The surface this nanobody covers runs from a helical patch rich in tryptophan and arginine, across a histidine-bearing loop and its neighboring strands, to loops that carry exposed aromatic rings. It belongs to a DUF6193 family natural product biosynthesis protein from an unclassified Streptomyces. All the structures and binding effects described here are computed, and none has been measured.

The target sequence: MNVNEETRAAVVEAQWIDRRRTWADGLERLGPKVWRLGTIAVLEAAHAHPLLRQLYPYTSHCHVHFSSTTRFPYEVAVPFVIPLPDGRFRVVRRDPFGEVGEVATAGEAVDLVAAHAPPSLRLATTGLPMDA

The starting nanobody: QVQLQESGGGLVQAGGSLRLSCAASERLDDIDDIGWFRQAPGREREFLAQIEMELGDTYYAESVKDRTTISRDNAKNTVYLEMNNLNADDTGIYFCAAINFKKGPSYDEYAYWGQGTQVTVSS

Co-folded model of the target and the binder:
Amino acid sequence: MNVNEETRAAVVEAQWIDRRRTWADGLERLGPKVWRLGTIAVLEAAHAHPLLRQLYPYTSHCHVHFSSTTRFPYEVAVPFVIPLPDGRFRVVRRDPFGEVGEVATAGEAVDLVAAHAPPSLRLATTGLPMDA
Amino acid sequence: QVQLQESGGGLVQAGGSLRLSCAASERLDDIDDIGWFRQAPGREREFLAQIEMELGDTYYAESVKDRTTISRDNAKNTVYLEMNNLNADDTGIYFCAAINFKKGPSYDEYAYWGQGTQVTVSS
Repeated sequence: MNVNEETRAAVVEAQWIDRRRTWADGLERLGPKVWRLGTIAVLEAAHAHPLLRQLYPYTSHCHVHFSSTTRFPYEVAVPFVIPLPDGRFRVVRRDPFGEVGEVATAGEAVDLVAAHAPPSLRLATTGLPMDA
Repeated sequence: QVQLQESGGGLVQAGGSLRLSCAASERLDDIDDIGWFRQAPGREREFLAQIEMELGDTYYAESVKDRTTISRDNAKNTVYLEMNNLNADDTGIYFCAAINFKKGPSYDEYAYWGQGTQVTVSS
């Protein structure tokens, strides 16, 4: 691992901590809603996932995306997760665009995201394809 | 459908500041994200900043993050872009744009755009 890869890995890990802290603080300030709790659960499950942890998480509204880049423009090659008002989770693929499925738990959602990772997925921690 | 209108552009002296407004036709609570972009002549459109409406959280392009602030006023259905220490490279047309997932599930697809407001930085 060269110095640049160590720096990127630290930036990615800091982003996971920041996203989880931001949503926890948001929940405290704004109160619980099912989808706010869902977003937190997805961030926790994905941060624990050995592949997704190597991607750069960002949130838009309550949706959780996983980017191969650490700054805009984001490069999203895996599905993103939508926490639903009924407590379930919708997983949506961008290319080809479509719903992958709806599942009951954040863990199941994260597993679906990872299962749809392309072989050439570029990792945010290295800036290089996963299969390089 | 979201309609957006930018205002606050014009001529600014180098080293000065600008404050742009993006007035939305909908309540901000009904919009997912609002972003600011700019485009200089002959260049591609450049992302500057984004605010997401669930938490009010903000994101900034690295090149401008130290001198740029995006904010909102829900009562006025308006998002603002403030930028300090302007230089000639900041000259261009500034656009606000919105993400509303009713049009699609992608966070990266700004579907609604304002007309733009010209900012010109003089030396």

Residues are numbered sequentially along each chain, without an antibody numbering scheme. Each design makes one or more swaps in the incumbent, the best binder so far, and is compared with it.

What happens with S106G in CDR3? The swap is predicted to destabilize the complex, and the starting design stays. Binder Ser106 has no steady contact with the target, yet with glycine there the binder cannot be placed reliably. Lost contacts don't explain this, though glycine may make the loop too flexible.

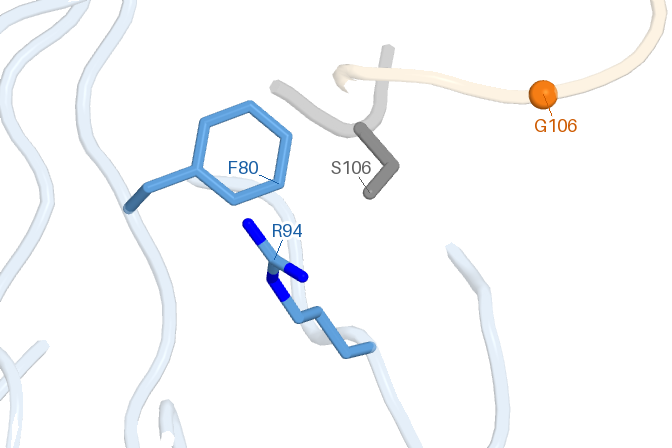
S106G laid onto the earlier pose near target Phe80 and Arg94, with the old side chain gray, the new one orange and target residues blue. The close-ups each come from a single predicted structure, whose polar contacts are dashed; the text counts only contacts that most of the models share.

How does Y107Q, also in CDR3, fare? It is predicted to stabilize the complex and becomes the incumbent. Binder Tyr107 lies against target Ser60, His65 and Phe80, whereas the glutamine makes no lasting contact. The pose shifts: binder Glu52 reaches target His61, binder Phe101 meets target Phe80, and the salt bridge to target Arg94 passes from binder Asp108 to Glu109. Removing the bulky ring perhaps lets the rest of the binder settle better.

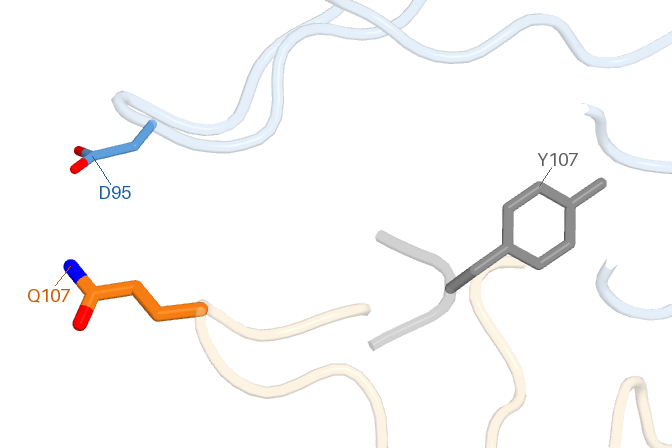
Y107Q near target Asp95, with the old binder laid onto the new pose.

What about E52S/I99V, in CDR2 and CDR3? Predicted stability is essentially unchanged, so the incumbent stays. Binder Glu52 rests on target Ser60 and His61, while serine instead hydrogen-bonds to the His61 backbone, possibly an even trade. At binder position 99, isoleucine and valine both just graze target Ser60.

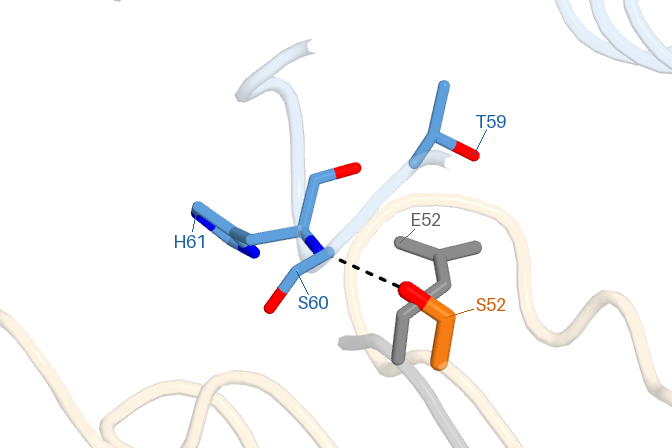
E52S beside target Thr59, Ser60 and His61.

Does K102R in CDR3 make a difference? The model predicts that it stabilizes the complex, and the swap is kept. Binder Lys102 has no persistent partner, but arginine both hydrogen-bonds to target His61 and lies against it. Binder Glu54 also gains contact with target Cys62. The charge is the same, so the benefit probably comes from arginine's flat guanidinium group, which suits a histidine ring.

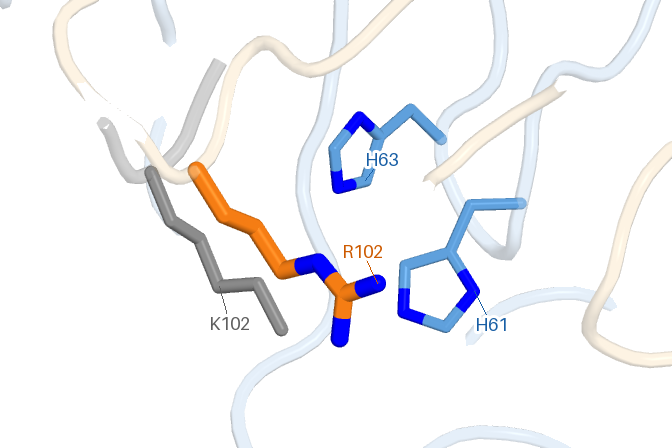
K102R with target His61 and His63.

What does Y110D do in CDR3? It is predicted to destabilize the complex severely and is dropped. Binder Tyr110 only brushes target Phe72, but with aspartate no dependable pose emerges. So light a contact hardly explains the loss, and the ring may also support the binder's own loop.

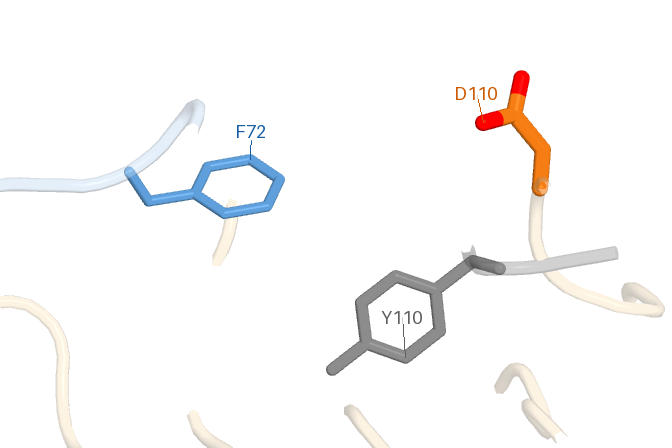
Y110D laid onto the earlier pose near target Phe72.

And D33N/F101H, in CDR1 and CDR3? Together they are predicted to destabilize the complex, leaving the incumbent in place. Binder Asn33 keeps the aspartate's hydrogen bond to target Ser60 but loses the snug fit against it. Binder Phe101 sits among target His65, Phe80 and Phe97, while the more polar histidine contacts target His61 and His63 instead. Binder Asp108 picks up target His65, but binder Arg102 lets go of target His61 and binder Glu109 loses its hydrogen bond to target Tyr58. Leaving the aromatic cluster looks costly, although neither swap is tested alone.

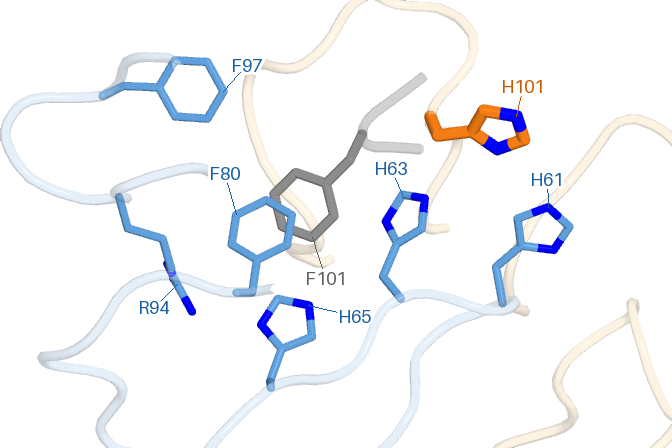
F101H among target His61, His63, His65, Phe80 and Phe97.

Where does E54W in CDR2 lead? The prediction is a strongly destabilized complex, and the swap is discarded. Binder Glu54 nestles against target Trp23, His61 and Cys62, hydrogen-bonds to Trp35 and forms a salt bridge with Arg36. Tryptophan is much larger and cannot pair with that positive charge, which may be why its binding position remains uncertain.

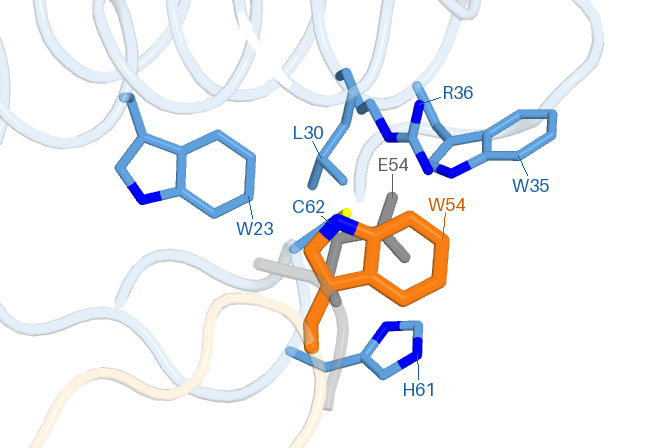
E54W surrounded by target Trp23, Trp35, Arg36, His61 and Cys62.

How does the complex respond to D32F in CDR1? A large destabilization is predicted, so the incumbent holds. Binder Asp32 touches target His61, and phenylalanine touches both His61 and His63. Elsewhere, however, binder Phe37, Glu54 and Phe101 part from target Phe72, Cys62 and Phe97, respectively. The ring seems to win local contact at the expense of the wider fit.

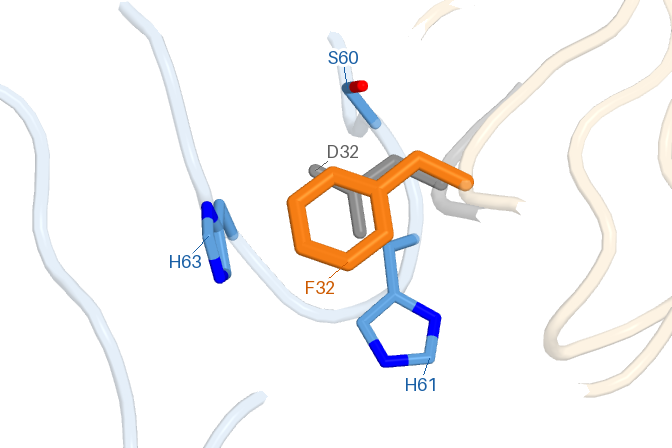
D32F next to target Ser60, His61 and His63.

What comes of P105R/E109D, both in CDR3? This pair is predicted to stabilize the complex greatly, making it the new incumbent. Binder Arg105 leans on target Phe97, as the proline did. Binder Asp109 keeps the glutamate's hydrogen bond and contact with target Tyr58 and adds a salt bridge to Arg94, which Glu109 was no longer making in the incumbent.

Binder Glu52 also gains a hydrogen bond to the target His61 backbone and binder Tyr110 settles onto target Phe72, while binder Tyr59 loses its bond to the target Thr59 backbone. A shorter acid may bridge its partners better, and arginine can pair favorably with an aromatic ring, but the credit belongs to the swaps jointly.

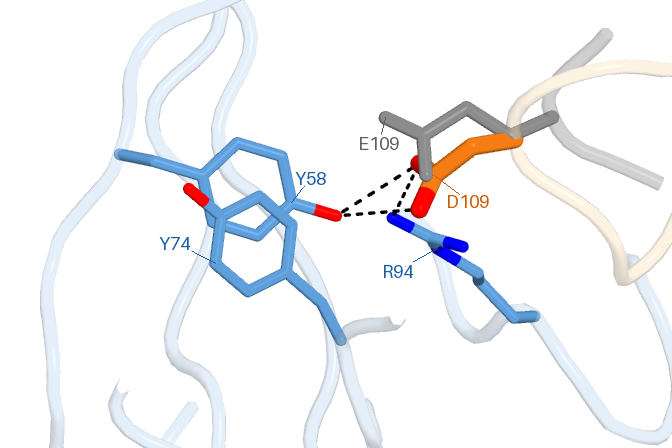
E109D with target Tyr58, Tyr74 and Arg94.

What is the effect of R102Y? It is predicted to destabilize the complex sharply, and arginine stays. Binder Arg102 holds target His61, whereas tyrosine rests on His63 and makes no hydrogen bond. Binder Glu52 loses its bond to the target His61 backbone, and binder Glu54 leaves target Cys62. Arginine apparently helps secure this whole loop of the target.

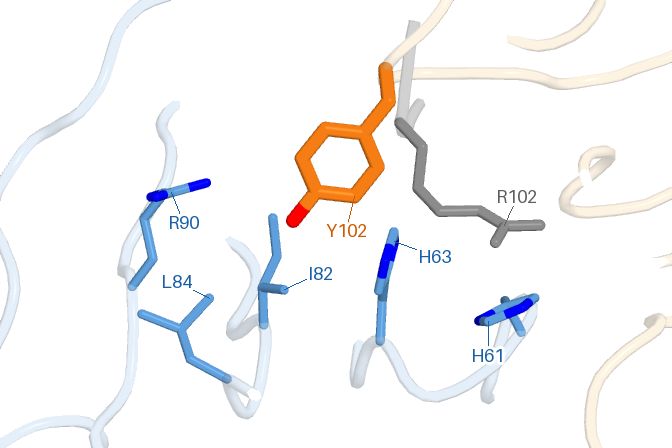
R102Y near target His61 and His63.

How does Y110P compare? The complex is predicted to be heavily destabilized, so the design is set aside. Binder Tyr110 now lies on target Phe72, and proline finds no steady partner. Binder Tyr59 and Glu62 gain contacts, but binder Phe37 and Phe101 lose target Phe72 and Phe97, and binder Arg102 loses its hydrogen bond to target His61. Taken with the aspartate result, this suggests that the ring helps position CDR3.

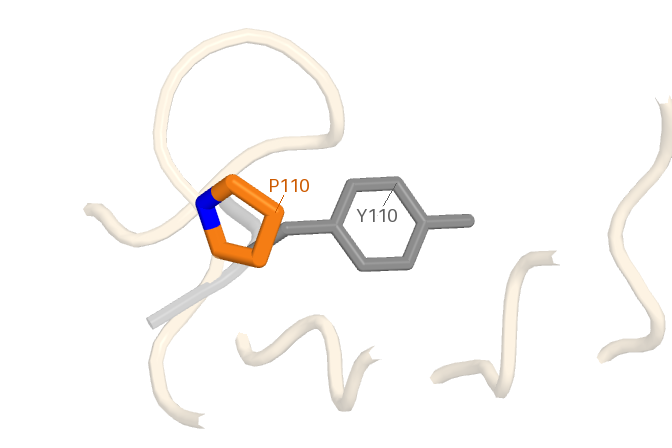
Y110P, with the old binder laid onto the new pose and no target residue close enough to draw.

What follows from R105S? Marked destabilization of the complex is predicted, and the incumbent remains. Both side chains touch target Phe97, so that contact alone doesn't explain it. With serine, binder Phe101 trades target Phe97 for His63, binder Glu52 loses its bond to the target His61 backbone, and binder Glu54 leaves target Cys62. Arginine's length or charge may help keep the binder aligned.

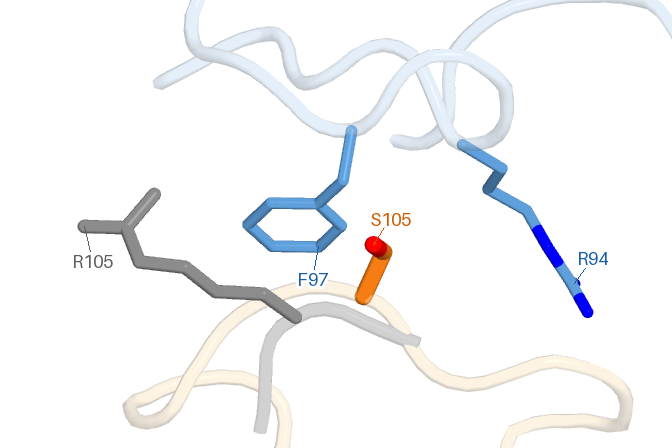
R105S beside target Arg94 and Phe97.

What about D32M? This swap is predicted to destabilize the complex substantially and is not kept. Like phenylalanine, methionine extends the binder's contact from target His61 to His63. Binder Phe101 also reaches His63, while binder Glu52 comes away from target Ser60 and His61. Both larger, hydrophobic replacements disturb other contacts, suggesting that a small acid fits this spot better.

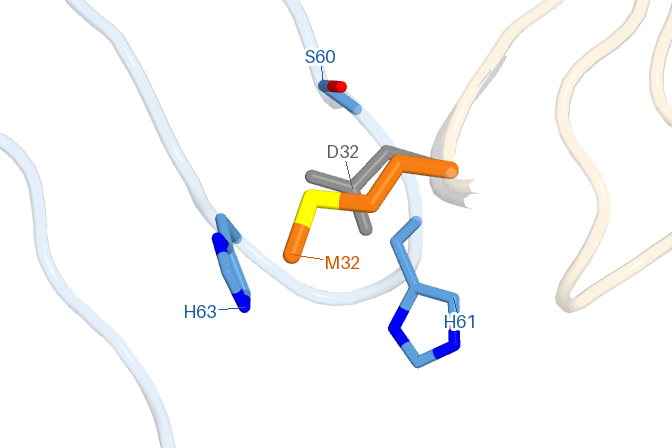
D32M alongside target Ser60, His61 and His63.

How does E54Q play out? It is predicted to destabilize the complex drastically, so glutamate stays. Glutamine is nearly the same shape and can still hydrogen-bond, but it cannot reproduce binder Glu54's salt bridge with target Arg36, and no convincing pose is found. Bulk could account for the tryptophan result, but the two together point to the negative charge.

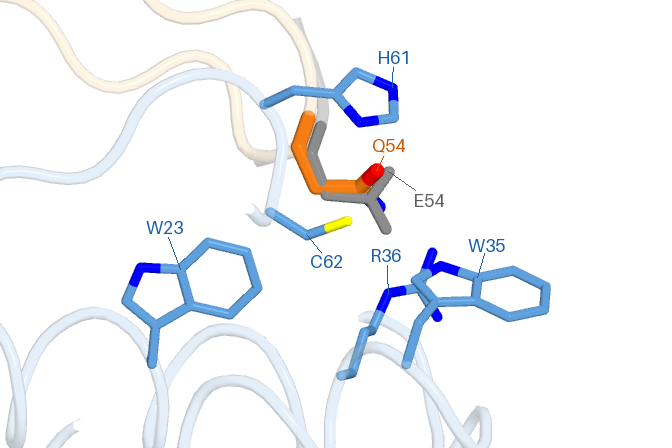
E54Q among target Trp23, Trp35, Arg36, His61 and Cys62.

What does D109N change? The model predicts a steep destabilization of the complex, and the incumbent stands. Binder Asp109 links target Tyr58 and Arg94, while asparagine manages only a hydrogen bond to Arg94. Binder Glu54 gains a hydrogen bond to target His61, but binder Glu52 loses that residue, and the backbone bond between binder Gln107 and target Arg94 disappears. Again, charge seems to matter beyond shape.

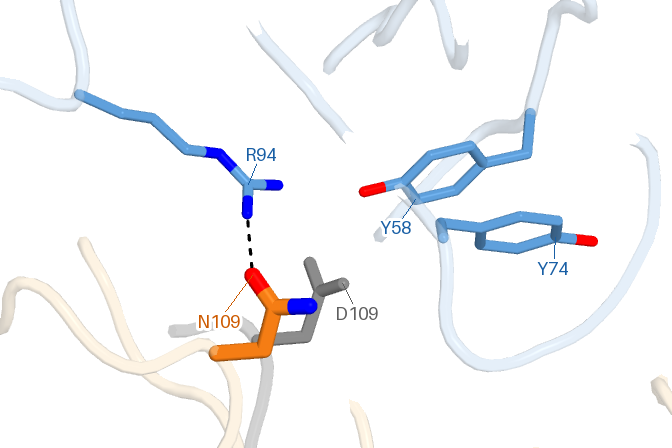
D109N with target Tyr58, Tyr74 and Arg94.

And R102K? Returning to lysine is predicted to destabilize the complex, so arginine is retained. This time binder Lys102 does hydrogen-bond to target His61, but it lacks arginine's close fit against that residue. Of the side chains tried here, only arginine supplies both, which probably explains its advantage.

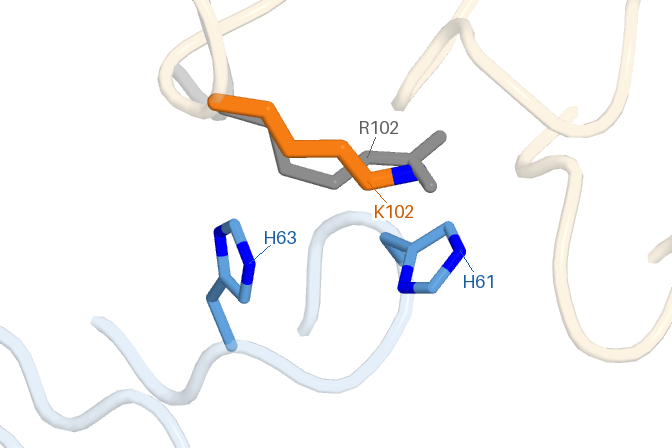
R102K near target His61 and His63.

The best design overall carries K102R/P105R/Y107Q/E109D, all in CDR3. Its interface is modelled with confidence, and it is predicted to form a far more stable complex than the starting nanobody.

Its sequence: QVQLQESGGGLVQAGGSLRLSCAASERLDDIDDIGWFRQAPGREREFLAQIEMELGDTYYAESVKDRTTISRDNAKNTVYLEMNNLNADDTGIYFCAAINFRKGRSQDDYAYWGQGTQVTVSS

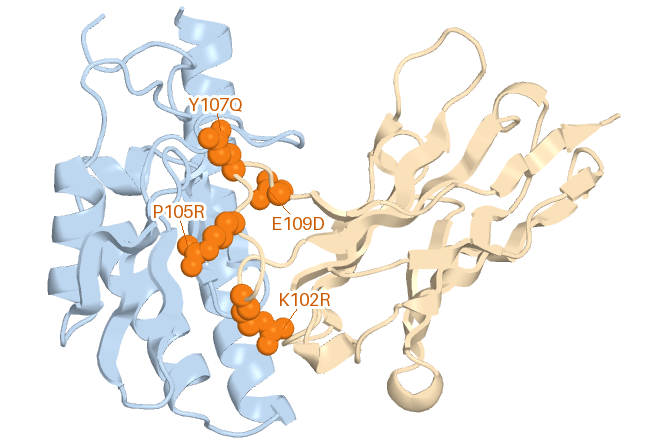
The whole final complex, with the target pale blue, the binder pale orange and side chains that differ from the start as orange spheres.

For this target, the predictions favor acids facing its arginines: binder Glu54 at target Arg36 and Trp35, and binder Asp109 between target Arg94 and Tyr58. Around target Ser60 and His61, they favor binder Arg102 and the small acid Asp32, supported by Asp33 and Glu52, although serine at 52 is tolerated alongside I99V.

On the aromatic side, the favored binder has Phe101 among target His65, Phe80 and Phe97, Arg105 on target Phe97, and Tyr110 joining framework Phe37 and Phe47 at target Phe72. Glutamine is preferred to tyrosine at binder position 107, where it ends up hydrogen-bonded to target Arg94 and Asp95. Binder Leu55 on the helical patch and binder Asp57, paired with target Arg19, also contribute contacts but are never varied.

The predictions argue against neutralizing binder positions 54 and 109, putting hydrophobic bulk at 32, replacing the arginines at 102 and 105, removing the ring at 110, or placing glycine at 106. Above all, they favor side chains that make their own contacts without dislodging those elsewhere in the interface.